# A minibinder against a bacterial DUF4087 domain-containing protein

The target, a bacterial DUF4087 domain-containing protein: MATSRPTAPQPPVQPQSPPQPIAQTSTSFETRCGWFSNPTPGNISLYDADREWIIGVQGGHQVATDWDWPNFAPDQWVVTNVGSYGYGCACMDVRTNPATGTINDIRNVRAQAIAICQQDPALNRWANLFP

The starting minibinder, 84 residues long: RIYFDIDVEIEDGDVEHFSIRGNKDGGPNDLYEFVFRSLDKNEFKKRSKHVLKMSLHQMKRYLKDDPELFEKFKKTVEKILKSL

Structure prediction before any mutation:
């Protein structure tokens, strides 16, 4: 006996789905290096070879965990505003959220000579902001 | 709502005061602030070029949802940059 409405079984549930994590937050720390910029209170970013990574925005995102400000020598920091706001060259260990361009965790921030960032061709895209 | 404020005071050819701010109604008085006082013309020119470019970068983020106001800010900043 043939029924005119065969039950179309769902294809077998694929035995395992490939994990499709949304890259909202990195699960491990990674090292990123570039221009560490704090031009005004509460506004802090790292500009690396990939993009601007937001560490803090006044009235918005801020890294929730405590982290230590790097110990910049006077020749490692360019003052650009009242007080000691400015920028320098640094490496740090971070967790990111690439979907938002934010840094969510920071450790081991290490100051570097300005010339390291100035001479890094991967950072040429930022030369207008950090000559 | 977000707005901006740029002030320049000149005395005898020197820049006595320069500031550029982004502000938000009802919240903290400023989202960012750059301020210089009593700079000679050459030092002012160097610092203000960086500050104006950084302010454009920051205000693009704050005014993401108000492109008309951002264009006004950008035109104002570009006019100042040309005069430096």
């Amino acid at each position: 006996m043939a029924t005119s409405r065969p039950t179309a079984p769902q294809p077998p549930v694929q035995p395992q789905s490939p994990p499709q994590p949304i890259a909202q937050t990195s699960t491990s720390f990674e090292t990123r290096c570039g221009w560490f910029s704090n031009p005004t209170p509460g506004n802090i970013s790292l500009y690396d070879a990939d993009r601007e990574w937001i560490i803090g925005v006044q009235g918005g995102h801020q890294v929730a965990t405590d982290w230590d400000w790097p110990n910049f020598a006077p020749d490692q920091w360019v003052v650009t505003n009242v007080g000691s706001y400015g920028y320098g060259c640094a490496c740090m260990d971070v967790r990111t959220n690439p979907a938002t361009g934010t840094i969510n965790d920071i450790r081991n921030v290490r100051a570097q000579a300005i010339a390291i960032c100035q001479q890094d061709p991967a950072l040429n895209r930022w030369a207008n902001l950090f000559p | 709502r977000i707005y901006f404020d740029i002030d320049v005071e000149i005395e005898d050819g020197d820049v006595e005061h320069f500031s550029i701010r982004g502000n938000k109604d009802g919240g903290p008085n400023d989202l960012y602030e750059f301020v210089f006082r009593s700079l000679d013309k050459n030092e002012f020119k160097k610092r203000s070029k960086h500050v104006l470019k950084m302010s454009l970068h920051q205000m693009k983020r704050y005014l993401k949802d108000d492109p008309e106001l951002f264009e006004k800010f950008k035109k104002t900043v570009e006019k100042i940059l040309k005069s430096l």

The binder meets the site with its third strand and first helix. The strand, L31 to F36, makes backbone hydrogen bonds to target N43 and N81 and rests against target P39 and T40. On the helix, H50 and M54 cover a largely nonpolar patch around target F130, while H57, R61 and Y62 reach toward target Y47, E52 and V57.

Every structure and outcome here is computed, not measured. Each trial modifies the reference, meaning the best design so far, and is judged against it.

## The helix face and strand edge

Swapping in R61->L + Y62->Q leaves a weaker predicted binder. R61 forms a salt bridge with target E52, Y62 hydrogen-bonds to target N43 and the backbone of target Q58, and both lean on target V57. Leucine cannot pair with a carboxylate, glutamine lacks the ring's reach, and both merely graze the surface. Either loss could be responsible.

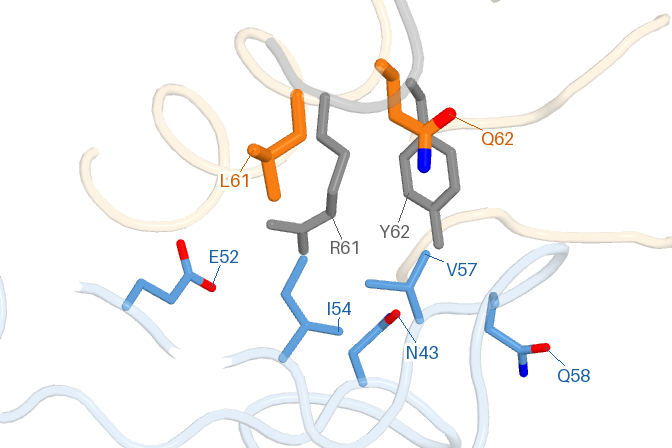
R61->L + Y62->Q near target N43, E52, V57 and Q58, with old side chains gray, new ones orange and target residues blue. Each close-up shows one of several predicted models, with close polar atoms joined by dashes; the text goes by what most predictions agree on, which may be fewer bonds.

Following L31->K, the design is predicted to bind more weakly. The backbone hydrogen bond from L31 to target N43 disappears, and lysine only brushes target Q58. Since lysine has the same backbone, its charged side chain probably changes how the strand sits.

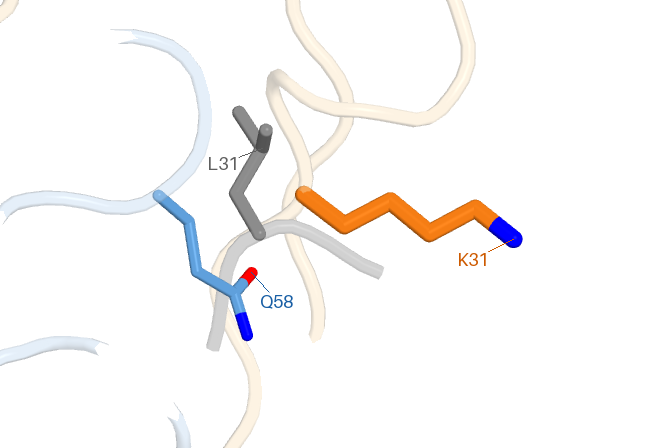
L31->K beside target Q58.

The model says H50->S + R61->H greatly weakens the interface. H50 nestles among target T80, Y87 and F130 and hydrogen-bonds to the backbone of target L129. No reliable pose emerges for the variant, but serine is presumably too small for that space, and histidine a poor substitute in the R61 salt bridge.

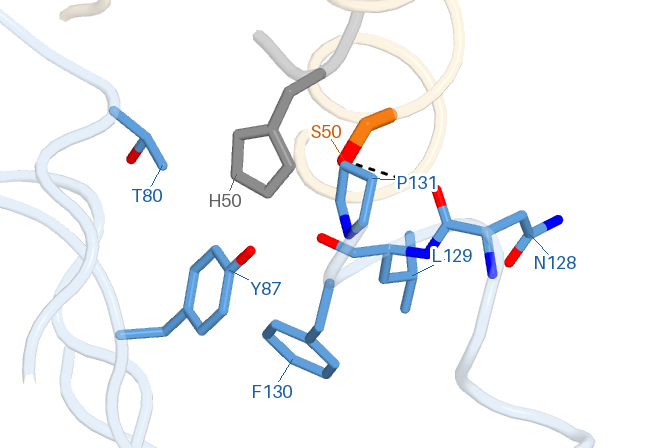
H50->S among target T80, Y87, L129 and F130.

When you put in L31->T + Q58->S, predicted affinity falls steeply. In the reference, L31 bonds to target N43 and binder Q58 to target T40. The variant cannot be placed with confidence, so its contacts cannot tell us which replacement does the damage.

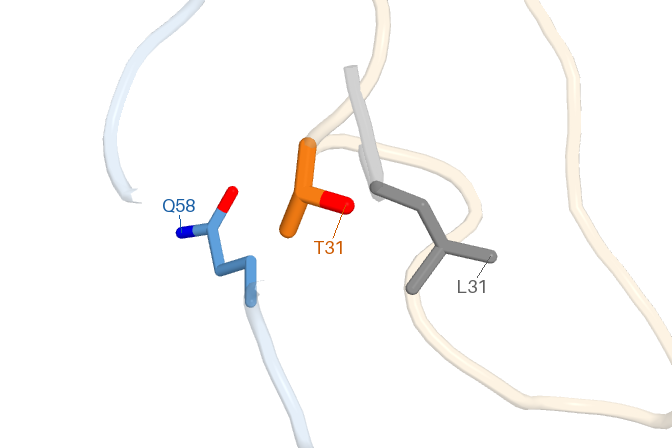
L31->T beside target Q58.

The computed outcome of V35->I + M54->F is a large loss of binding. The V35 backbone bonds to target N81, and M54 fits against target P39 and F130. The new pose is again uncertain. A rigid ring may not fit where flexible methionine does, though this pair cannot separate the two replacements.

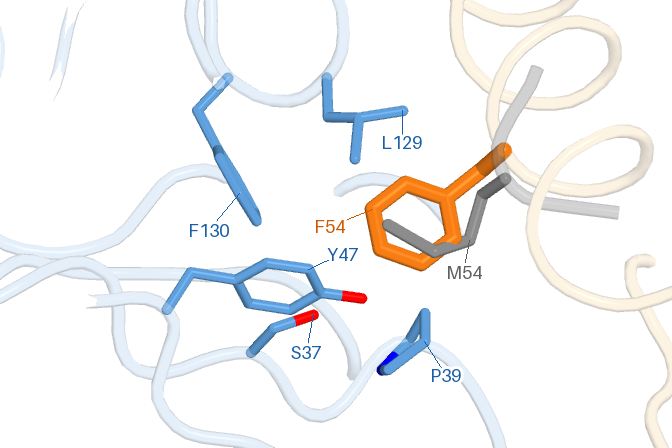
M54->F near target P39, Y47, L129 and F130.

## Around the target's T80 loop

Swapping in D30->E + V51->Q gives a stronger predicted binder, which becomes the reference. V51 scarcely reaches target T80, whereas glutamine lies against target T80 and N81 and hydrogen-bonds to both T80 and the backbone of target P39, bridging two loops. Binder R47 also gains a bond to the backbone of target N81, although F34 lets go of target P39 and T40. Position 30 only skims target Q58 either way, so glutamine is the likelier contributor, but its effect is not isolated.

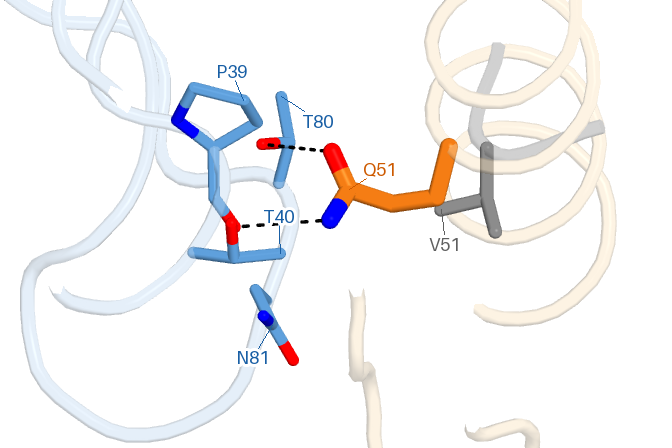
V51->Q among target P39, T40, T80 and N81.

Following R47->Q + Q51->N, modelled binding is weaker. R47 lies along target V79 and T80 and bonds to the backbone of target N81; glutamine keeps the T80 contact and bonds to the V79 backbone instead. At 51, asparagine bonds only to the backbone of target T80, apparently too short to span both loops.

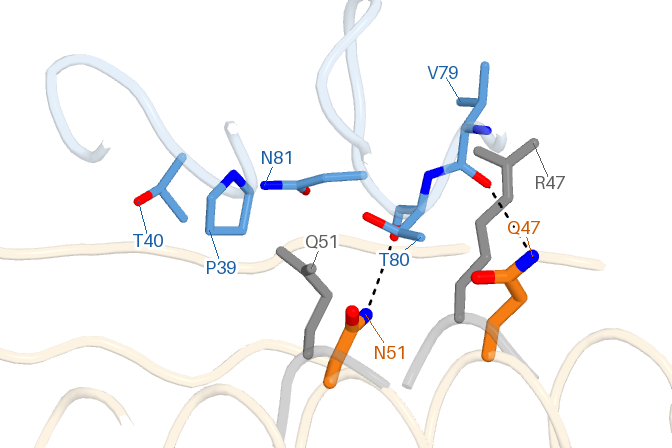
R47->Q + Q51->N near target P39, V79, T80 and N81.

The model says S48->A leaves the interface about as strong as before. Neither side chain makes lasting contact with the target, and although the backbone bond from E33 to target N81 drops out, there is no evident cost. The reference keeps serine.

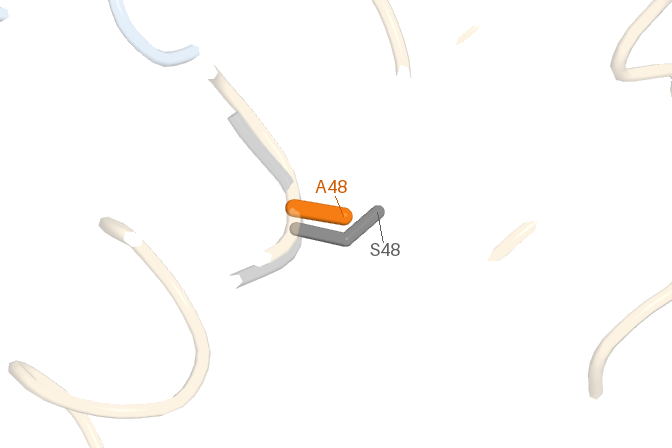
S48->A, with no target residue close enough to draw.

With Y32->F + E43->M in the binder, expected affinity falls sharply. Y32 rests on target T40, while phenylalanine only grazes target N43, and methionine loses the faint contact of E43 with target V79. The bonds from E33 and R47 to target N81 also go, suggesting a disturbance of both strand and helix.

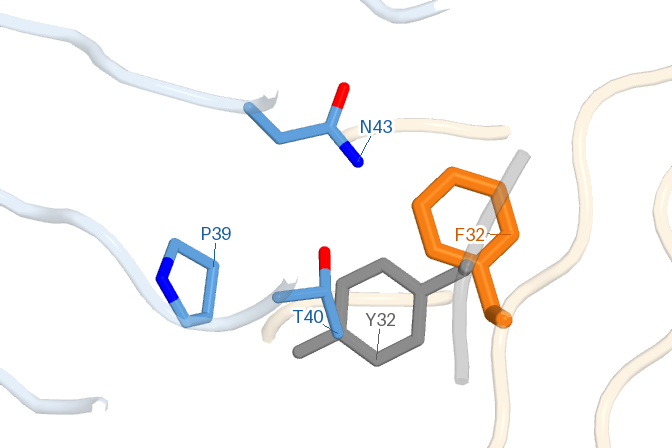
Y32->F near target P39, T40 and N43.

## The strand and the middle of the helix

The predicted outcome of L31->V is no real change in binding. In this reference, L31 only brushes target N43 and Q58, and valine does much the same, adding a light touch on target T40. A smaller nonpolar side chain seems acceptable, but leucine stays.

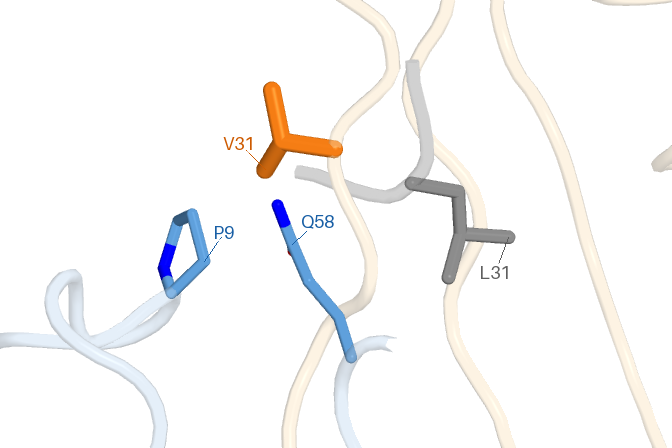
L31->V near target P9 and Q58, with the old binder laid onto the new pose.

Swapping in V35->F + Q58->N leaves a roughly equal binder in the prediction, and neither is kept. Position 58 trades glancing contacts with target P39 and N43 for others with target Y47 and E52. Positions 33 and 35 both lose their backbone bonds to target N81, so the contacts do not explain the tolerance.

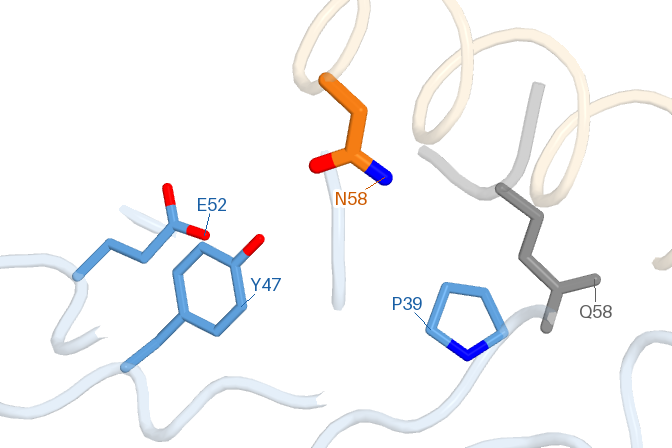
Binder Q58->N near target P39, Y47 and E52, with the old binder laid onto the new pose.

Following Q51->E, the design is expected to bind more weakly. Glutamate still touches target T80 and N81 and bonds to T80, but loses the bond to the backbone of target P39, while binder F36 comes off that same T80 and N81 pair. The likely difference is that an amide can donate a hydrogen bond to a backbone carbonyl and a carboxylate cannot.

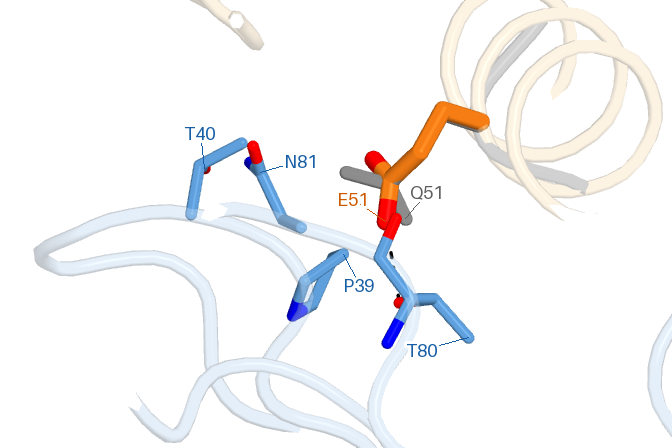
Q51->E among target P39, T40, T80 and N81.

The model says M54->F alone severely weakens the interface. Methionine here tucks against target P39, L129 and F130, and phenylalanine yields no dependable pose. Both are hydrophobic, so shape is probably the issue. This replacement could account for the earlier loss with V35->I, whose own effect remains unknown.

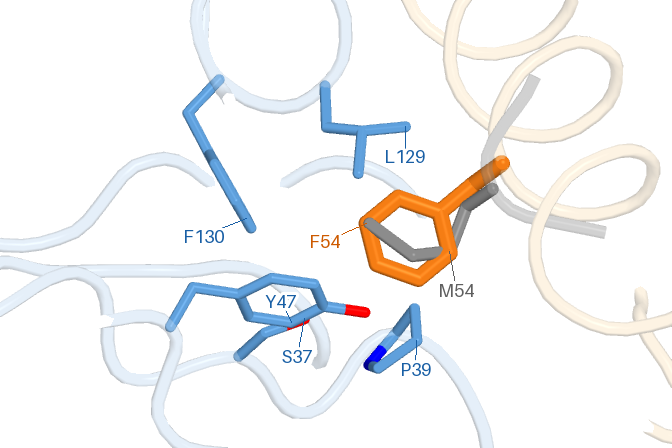
M54->F near target S37, P39, L129 and F130.

When you put in E33->R + F34->V, predicted affinity rises, and both join the reference. Position 33 keeps its backbone bond to target N81, and position 34 still sits against that residue. The gains appear on the helix: R47 and Q51 bond to the backbones of target V79 and T80, respectively, and binder Q58 to target T40, though F36 leaves target T80. Perhaps the altered strand lets the helix settle better; neither replacement can be credited alone.

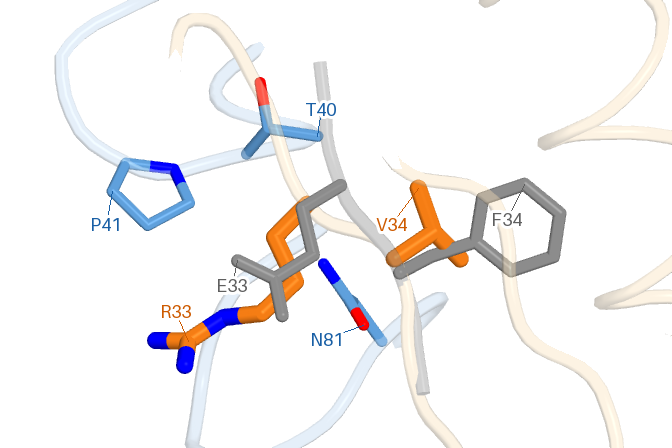
E33->R + F34->V near target T40, P41 and N81.

## The scaffold and the interface rim

The computed outcome of F73->L is a gain in binding, and it is carried forward. Neither residue, on the second helix, steadily touches the target. The interface actually sheds contacts, including the bond from Q51 to target P39, so they do not explain the gain. A change in the binder's own packing is one possibility.

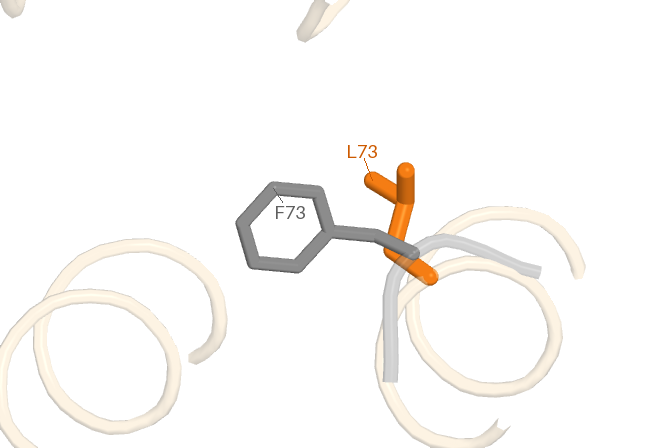
F73->L, with no target residue close enough to draw.

Swapping in Y32->F alone leaves a weaker predicted binder. Both rings rest on target T40, and R47 and Q51 even regain bonds to the target backbone. The tyrosine hydroxyl seems to matter, for a reason the contacts do not reveal.

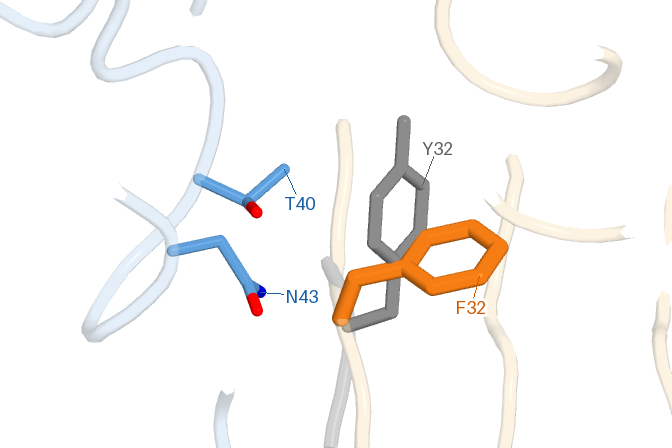
Y32->F beside target T40 and N43.

Following V15->I, modelled binding is about as strong as before, and valine stays. This second-strand position has no steady target contact with either residue. R47 and Q51 again recover their bonds to target V79 and P39, so those bonds alone are a poor guide to the outcome.

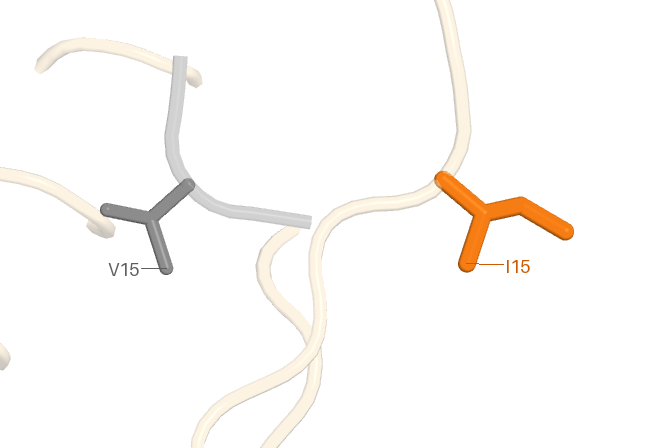
V15->I, with the old binder laid onto the new pose and no target residue close enough to draw.

The model says E43->Q + Q51->R greatly weakens the interface. Binder position 43 has no lasting target contact before or after. Q51 bonds to both the side chain and backbone of target T80, whereas arginine goes to target N81 instead, and L31 and R33 lose their backbone bonds to target N43 and N81. The longer side chain may displace the strand, though E43->Q could contribute.

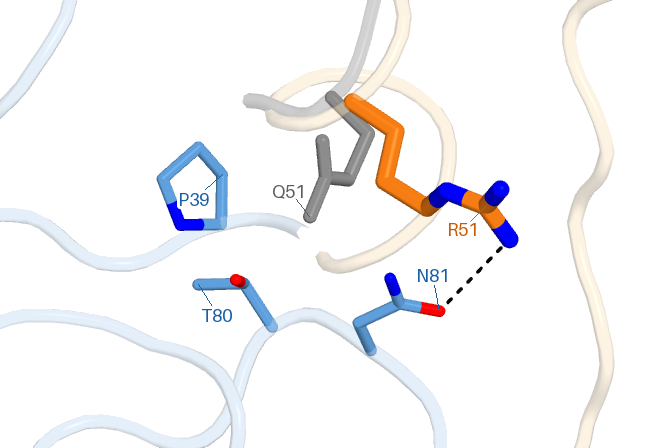
Q51->R near target P39, T80 and N81.

With E30->R in the binder, predicted affinity drops steeply. Both side chains on this loop only skim target Q58. Farther off, R61 leaves target I54 and Y62 leaves target V57, while other helix contacts are gained. Charge reversal may unsettle the binder or its placement, but the local contacts offer no explanation.

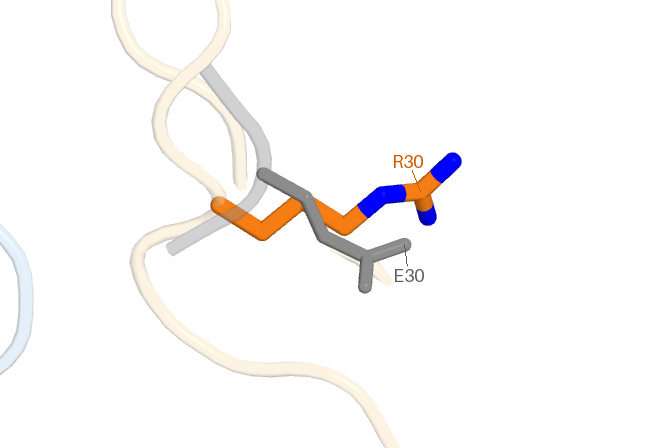
E30->R, with no target residue close enough to draw.

## The whole interface

The best design carries D30->E + E33->R + F34->V + V51->Q + F73->L. It is predicted to bind far better than the start, with a confidently modelled interface.

Its sequence: RIYFDIDVEIEDGDVEHFSIRGNKDGGPNELYRVVFRSLDKNEFKKRSKHQLKMSLHQMKRYLKDDPELFEKLKKTVEKILKSL

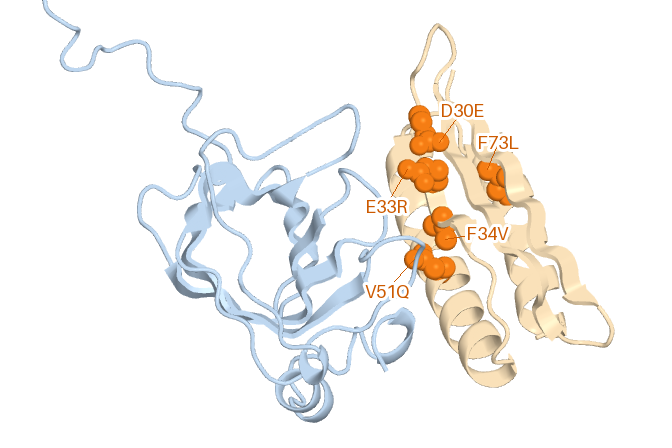
The final complex, with the target pale blue, the binder pale orange and side chains that differ from the start as orange spheres.

The predictions favor a strand whose backbone, at binder positions 31, 33 and 35, hydrogen-bonds to target N43, N81 and V82. Its preferred side chains are a nonpolar one at 31, tyrosine at 32 against target T40, and arginine with valine at 33 and 34.

On the helix, they favor a neutral amide of glutamine's length at 51 for target T80, and flexible methionine at 54 against target P39 and F130. Paired replacements also support keeping R47 along target V79 and T80, H50 against target Y87 and F130, R61 opposite target E52, and Y62 by target N43 and V57. K53 and H57 supply further hydrogen bonds but are untested. Away from the main contacts, an acidic residue at 30 and leucine at 73 fare best.

The changes to avoid, by these predictions, are positive charge at 30 or 31, removal of the hydroxyl at 32, a charged or shorter side chain at 51, and phenylalanine at 54.